Antibody Fv design against a CbrC family protein

The target was a CbrC family protein from Pectobacteriaceae.

Target sequence (residues cited without a prefix): MPNPFTASWSRSGNLLCHGNWIIHYQGRVFELPEKYREQHLGTLGIYSVIDPDDELYRDGLDEDDWILENVDWLADCFELHQVPIEECYFRFFYQAVNPQDWRCTSCAGCM

Starting Fv (heavy chain H: and light chain L:, each numbered sequentially): VH: QVQLVQSGAEVKKPGASVKVSCKAFGYTFRSDAIHWVRQAPGQGLEWVGWILLIIGMKNYAQKFQGRVTMTRDTSISTAYMELSRLRSDDTAVYYCAREIRKQEDDQIWGQGTMVTVSS VL: DIQMTQSPSSVSASVGDRVTIACRASESISTELNWYQQRPGKAPQLLIYAASNLASGVPSRFSGSGSGTDFTLTINSLQPEDFATYYCQQHKSLPYTFGGGTKLEIK

Co-folded model of the target and the binder:
Amino acid sequence: MPNPFTASWSRSGNLLCHGNWIIHYQGRVFELPEKYREQHLGTLGIYSVIDPDDELYRDGLDEDDWILENVDWLADCFELHQVPIEECYFRFFYQAVNPQDWRCTSCAGCM
Amino acid sequence: QVQLVQSGAEVKKPGASVKVSCKAFGYTFRSDAIHWVRQAPGQGLEWVGWILLIIGMKNYAQKFQGRVTMTRDTSISTAYMELSRLRSDDTAVYYCAREIRKQEDDQIWGQGTMVTVSS
Amino acid sequence: DIQMTQSPSSVSASVGDRVTIACRASESISTELNWYQQRPGKAPQLLIYAASNLASGVPSRFSGSGSGTDFTLTINSLQPEDFATYYCQQHKSLPYTFGGGTKLEIK
């Protein structure tokens, strides 16, 4: 089954640090809570290989740990957007966000 | 008030399976995790695994991979731990414990279930 | 897996004594460490969470300290009800793991 989530970042180039998440579920807008809209979500997609001592890059979580840490607020979003409250959909969400999560922390010269 | 009540003691032969239940009273089925911890007679505590009640996500200690299955039935607020291919060294008291992930000071433990494995 | 090493394995002490129990993690667990008390024949009970915070209803003679890999539980002025087994447990990463326990016996 293809991933029903798509995730992208609203800005590109030298303004990456001023963007927000753009997420769809089955083609419909999936809105994050305000406090998560403009920041990384803490997946392994924030990579630590560039600076292993940077606290931000050392706090990225793998899929299991991330779901455990975030299940409560994400379940509220899933209910609001009629996403099934099932483990596989939480994994789909992580898998969609993870490749994009670097964008929130890697602004070209801004941050 | 939250309470966890476990099923009664079990006596099993080697090679059999056991399924222990843990029924929750007075709690919300959102972000709670049910942990399973065992204690062999005269021994320390050993974490077996946990199940996240809202979505059924589970994680087992590597020692039990392939032999343990944790499930839950949200309609009756009950978690289960099944251990298969029992051996005599699986003899232990098996505890369930509730933990709210971000409120670590709020833990409730079941009374324990003695599982005895003998020929 | 993160291994938790607890010492001593047992200690004999008198009412009124001060006892210190150590717990060491095989890698940093920040402050993600709990202490449990288990009285004979009973389920464990949470004593200290996040390395240093007393759980609800726990007397102030108990204290916890440490971060990273080295943690300490201290019991000041032992009472008769404190004779039990004490376990540390890390919950930084799965699988969660316990120390081997410290049995506190009356001298």

However plausible they seem, the structures and binding effects described here were computed, not measured.

Trial 1 applied H:S31I + H:G56R to the starting design. H:Ser31 had rested against the target's Asp72, and H:Gly56 had grazed Glu87. The variant came out behind in the prediction. H:Ile31 still met Asp72, and H:Arg56 only brushed Glu87, forming no salt bridge. The contacts did not explain the loss, though both positions had gained bulk without gaining a partner.

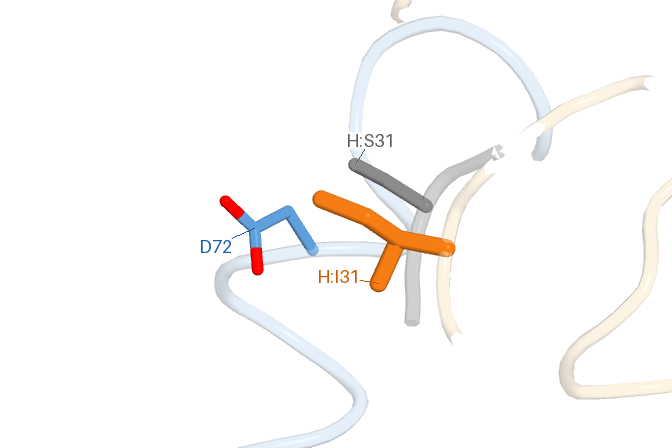
H:S31I beside Asp72, with the old side chain in gray, the new one in orange and the target in blue. Here and below, any dashes link polar atoms that lie close in one sampled model; the text follows the consensus of the predictions, so the two can differ.

Trial 2 made H:I55E + H:R101F. H:Ile55, in CDR-H2, had nestled among Ile85, Glu86, Glu87 and Phe90, while H:Arg101, in CDR-H3, had lain against Leu68 and paired with Glu69. Predicted affinity decreased sharply, and the Fv could not be placed reliably. A carboxylate probably suited the hydrophobic, acid-flanked site of H:Ile55 poorly, although removing the arginine's charge may also have mattered.

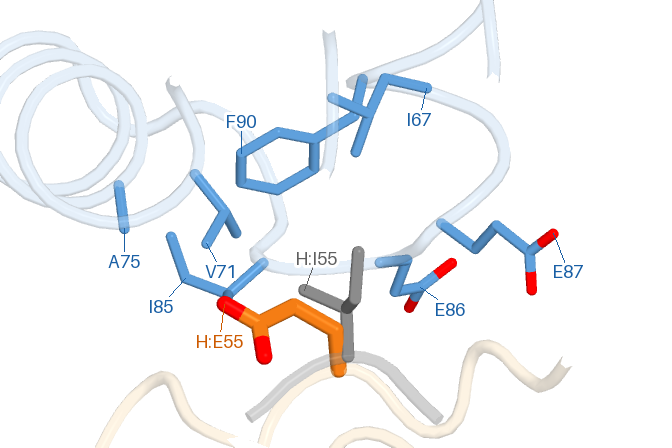
H:I55E overlaid on the earlier design's pose, near Ile85, Glu86, Glu87 and Phe90.

Trial 3 combined H:I54L + H:R101H. H:Ile54 had touched Ile85, and H:Arg101 had engaged Leu68 and Glu69. Predicted binding was essentially unchanged, so the starting design remained the current lead. H:Leu54 kept the Ile85 contact, and H:His101 hydrogen-bonded to the Leu68 backbone and leaned on Glu69, while H:Ile55 lost touch with Glu86. Leucine seemed a fair stand-in for isoleucine, and the hydrogen bond may have offset the missing salt bridge.

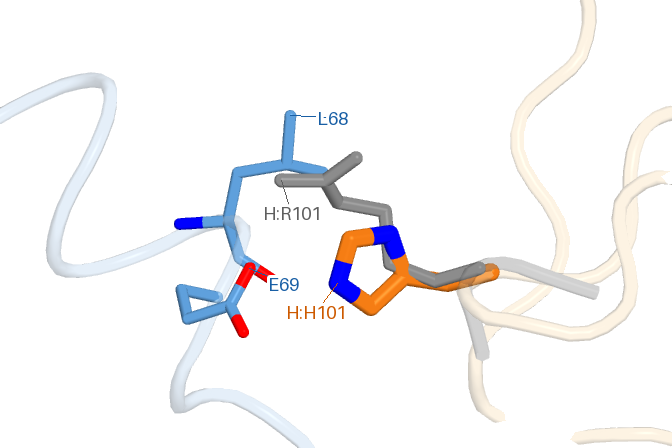
H:R101H with Leu68 and Glu69.

Trial 4 introduced H:I55F + H:G56N + H:N59I + L:Y96V. H:Ile55 had occupied the patch around Ile85 and Phe90; H:Gly56, H:Asn59 and L:Tyr96 had only skimmed Glu87, Asp64 and Leu68, respectively. The set was predicted to impair binding severely. No dependable model of the complex emerged. Phenylalanine may have been too bulky for the patch, but its effect could not be separated from the others.

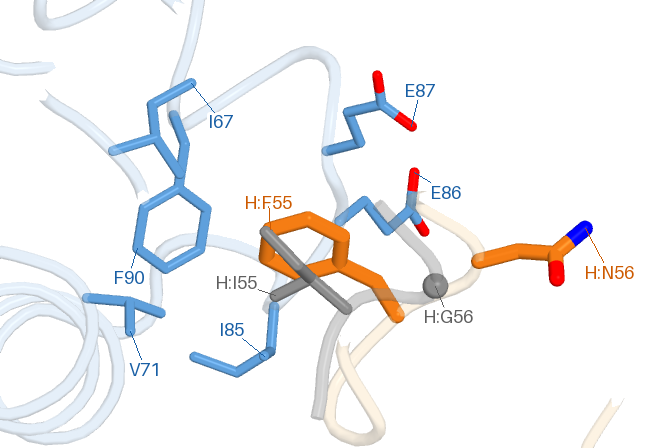
H:I55F + H:G56N with Ile67, Val71, Ile85, Glu86, Glu87 and Phe90.

Trial 5 tested H:S31T + H:N59K. H:Ser31 had sat against Asp72, and H:Asn59 had scarcely reached Asp64. The pair was predicted to improve binding, and the variant became the current lead. H:Thr31 stayed on Asp72, H:Lys59 formed a salt bridge with Asp64, and H:Arg101 switched its salt bridge from Glu69 to Asp72. Lysine's reach and positive charge offered the likeliest explanation, though neither substitution was tested alone.

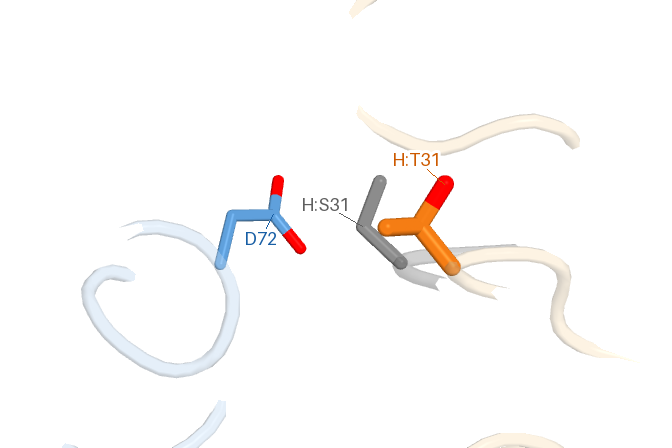
H:S31T next to Asp72.

Trial 6 made H:I55D + H:K102N. In the current lead, H:Ile55 had contacted Val71, Ile85, Glu87 and Phe90, and H:Lys102 had hydrogen-bonded to the Glu69 backbone. The variant was expected to be a much weaker binder, and its position on the target was uncertain. As in trial 2, an acid had replaced H:Ile55 while CDR-H3 lost a positive charge, both plausibly unfavorable on so acidic a surface.

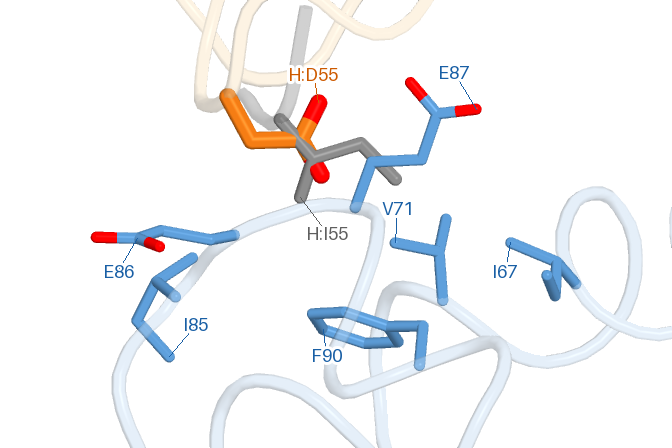
H:I55D superimposed on the earlier design's pose, near Val71, Ile85, Glu87 and Phe90.

Trial 7 paired H:R30K + H:L52G. H:Arg30, in CDR-H1, had formed a salt bridge with Asp76, and H:Leu52 had covered Val71. This design came out far behind in the prediction, with no trustworthy binding geometry. Glycine left no side chain to cover Val71 and may have loosened CDR-H2, while lysine kept the charge but lacked arginine's broad hydrogen-bonding group.

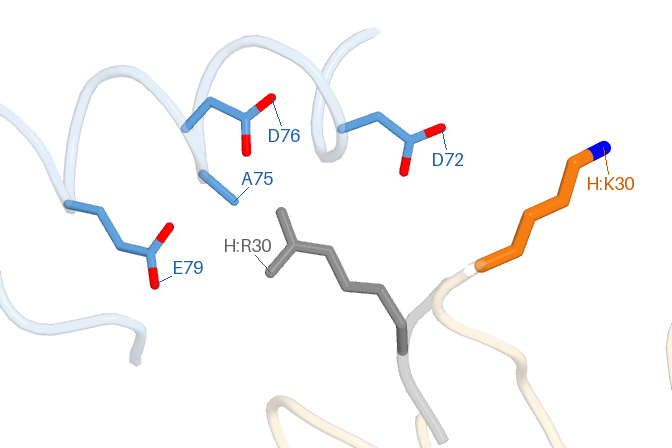
H:R30K placed on the earlier design's pose, with Asp72, Ala75, Asp76 and Glu79.

Trial 8 brought together H:R30P + H:W50Y + H:I55Y + H:R101Y. H:Arg30 had paired with Asp76, H:Trp50 had pressed on Leu68, and H:Ile55 had filled its hydrophobic patch. H:Arg101 had bridged to Asp72 and held Leu68 through packing and a backbone hydrogen bond. The substitutions were predicted to destabilize the complex greatly. New contacts could not be assigned, but losing two positive charges while reshaping two hydrophobic contacts probably disturbed too much of the interface.

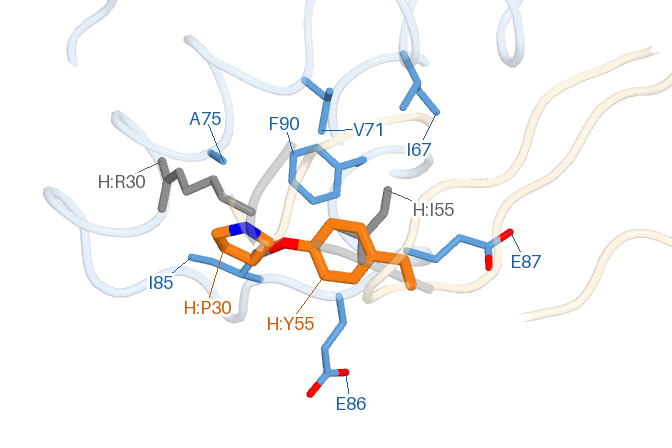
H:I55Y + H:R30P with target residues including Val71, Ala75, Ile85 and Phe90.

Trial 9 tried H:R30H + H:L52Y, replacing the partners of Asp76 and Val71, respectively. A large decrease in predicted affinity followed. H:His30 made no lasting contact, whereas H:Tyr52 reached both Leu68 and Val71. H:Met57 also picked up Leu68, and H:Arg101 moved from Asp72 back to Glu69. The extra packing apparently could not make up for the lost Asp76 salt bridge, or the tyrosine itself fitted poorly.

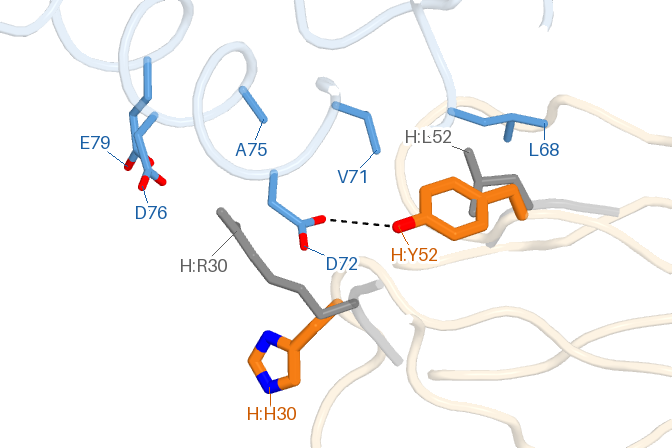
H:L52Y + H:R30H with Leu68, Val71, Asp72, Ala75, Asp76 and Glu79.

Trial 10 changed the light chain with L:S30N + L:P95L. Neither L:Ser30 in CDR-L1 nor L:Pro95 in CDR-L3 had touched the target consistently. The variant came out ahead in the prediction and took over as the current lead. The new residues also stayed off the target, but H:Arg30 gained a salt bridge and a backbone hydrogen bond with Asp72, H:Arg101 let go of Asp72, and H:Met57 reached Leu68. Any benefit was presumably indirect, perhaps a small shift in how the loops sat.

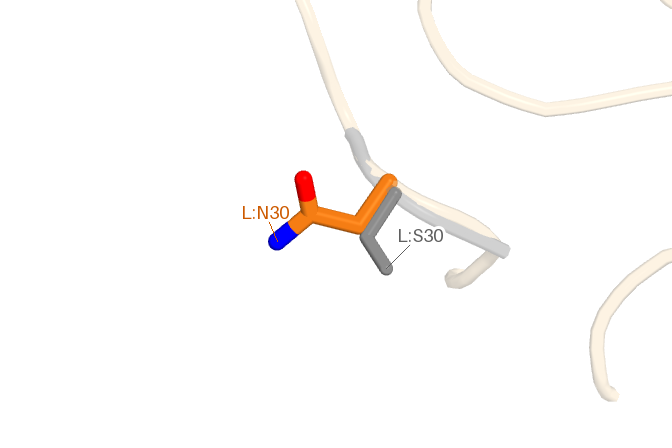
L:S30N, with the old binder overlaid on the new pose and no target residue near enough to show.

Trial 11 made H:D32S + H:A33I + H:G56A + H:Q103R. H:Gly56 had lightly touched Glu87, and the other three had made no persistent contact. Predicted affinity increased, and all four substitutions passed into the current lead. H:Ile33 brushed Leu68 and H:Ala56 brushed Glu87, while H:Ser32 and H:Arg103 found no stable partner. H:Arg30 added a salt bridge to Glu79, and H:Ile55 traded Val71 for Glu86. Removing an acid and adding a base may have improved long-range attraction to the target, though no single substitution could be credited.

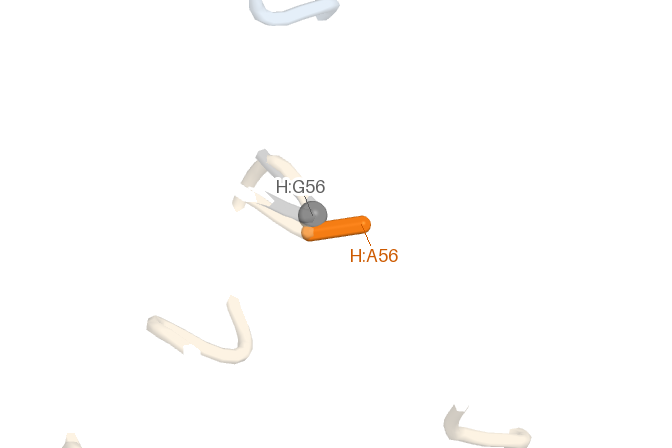
H:G56A, with no target residue within drawing distance.

Trial 12 combined H:L52R + H:K59R + H:R101D + L:L94I. H:Leu52 had rested on Val71, H:Lys59 and H:Arg101 had paired with Asp64 and Glu69, and L:Leu94 had lain against Asp64 and Leu68. The result was expected to be a far weaker binder, and no reliable pose was found. Likely liabilities were a charged group over hydrophobic Val71 and an aspartate facing Glu69.

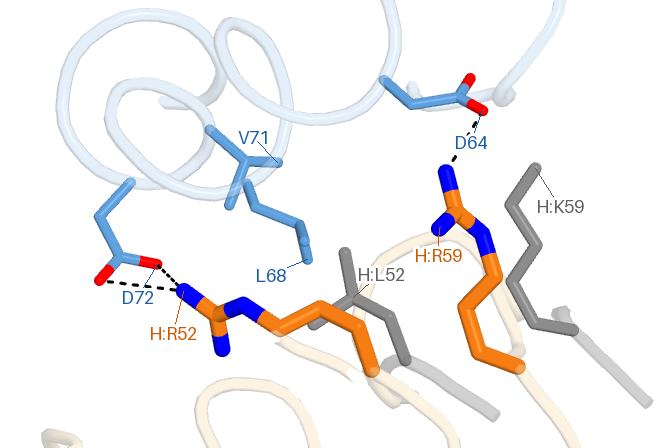
H:L52R + H:K59R with Asp64, Leu68, Val71 and Asp72.

Trial 13 tested H:A56H + H:R101I. H:Ala56 had grazed Glu87, and H:Arg101 had held its salt bridge to Glu69. The variant came out about level in the prediction and was not carried forward. H:His56 remained at the edge of Glu87, and H:Ile101 just reached Leu68 and Val71. H:Ile55 regained Val71 and made a backbone-to-backbone hydrogen bond with Glu87, H:Lys102 settled against Glu69, and H:Met57 lost Ile67. The Glu69 salt bridge again looked dispensable, possibly because other contacts compensated.

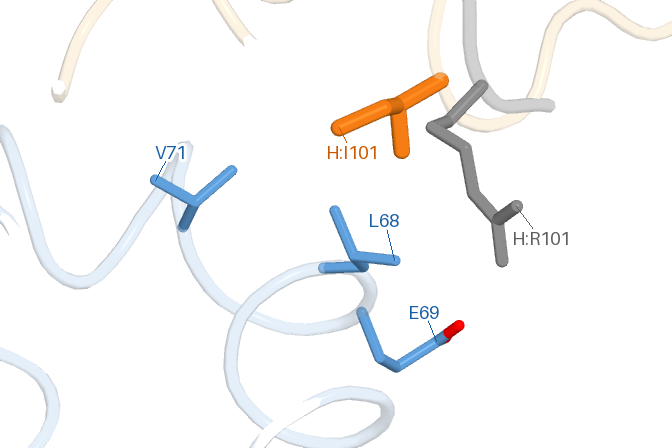
H:R101I with Leu68, Glu69 and Val71.

Trial 14 introduced H:R30P + H:T31S + H:I54L + L:L94F. H:Arg30 had bridged Asp72, Asp76 and Glu79; H:Thr31 had touched Asp72, H:Ile54 had touched Ile85, and L:Leu94 had met Asp64 and Leu68. The combination was predicted to impair binding substantially. H:Pro30 had no steady partner, H:Ser31 only skimmed Asp72, H:Leu54 kept Ile85, and L:Phe94 lay on Asp65 and Leu68. Loss of the arginine's network was the most probable cause, although the other changes may have contributed.

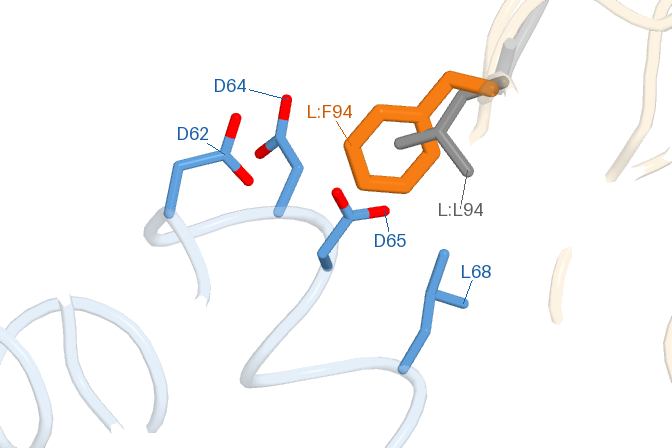
L:L94F with Asp62, Asp64, Asp65 and Leu68.

Trial 15 made H:W50Y + H:I54R + H:I55F + H:R101K. H:Trp50 had covered Leu68, H:Ile54 and H:Ile55 had shared the patch around Ile85, and H:Arg101 had paired with Glu69. These changes were predicted to destabilize the complex heavily, leaving its geometry unresolved. A charge and a rigid ring in place of two aliphatic side chains plausibly spoiled the fit of CDR-H2.

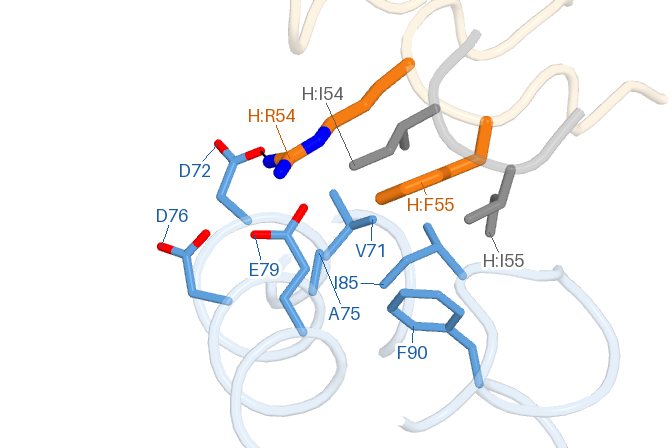
H:I55F + H:I54R with target residues including Val71, Asp76, Glu79, Ile85 and Phe90.

The best design was the one from trial 11, which came out far ahead of the start in the prediction and had a confidently modelled interface. It carried H:S31T + H:D32S + H:A33I + H:G56A + H:N59K + H:Q103R + L:S30N + L:P95L.

Final Fv: VH: QVQLVQSGAEVKKPGASVKVSCKAFGYTFRTSIIHWVRQAPGQGLEWVGWILLIIAMKKYAQKFQGRVTMTRDTSISTAYMELSRLRSDDTAVYYCAREIRKREDDQIWGQGTMVTVSS VL: DIQMTQSPSSVSASVGDRVTIACRASESINTELNWYQQRPGKAPQLLIYAASNLASGVPSRFSGSGSGTDFTLTINSLQPEDFATYYCQQHKSLLYTFGGGTKLEIK

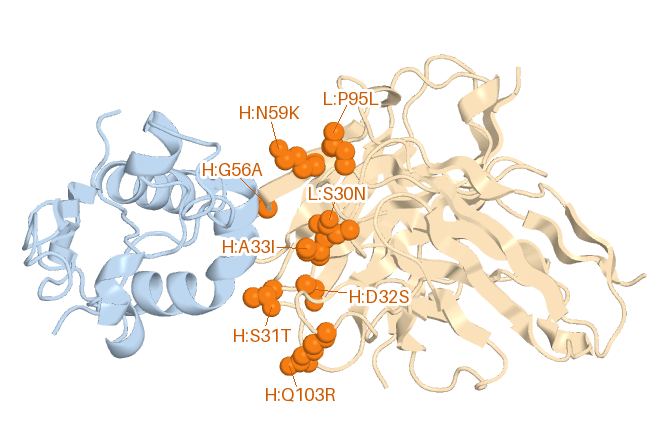
The final complex, with the target in pale blue, the binder in pale orange and side chains that differ from the start as orange spheres.

Overall, the predictions favored a hydrophobic center bordered by positive charge. In the center, H:Trp50 and L:Leu94 covered Leu68, H:Leu52 met Val71, H:Met57 lay across Ile67 and Leu68, H:Ile54 touched Ile85, and H:Ile55 sat against Ile85 and Phe90. At the border, the favored residues were H:Arg30 for Asp72, Asp76 and Glu79, H:Lys59 for Asp64, and a small polar H:Thr31 beside Asp72. There was room for leucine in place of H:Ile54, and for histidine or isoleucine in place of H:Arg101. The predictions disfavored acids or aromatic rings in place of H:Ile55, and every tested replacement of H:Arg30, H:Trp50 or H:Leu52, although each of these came with other substitutions, so its individual cost remained an inference.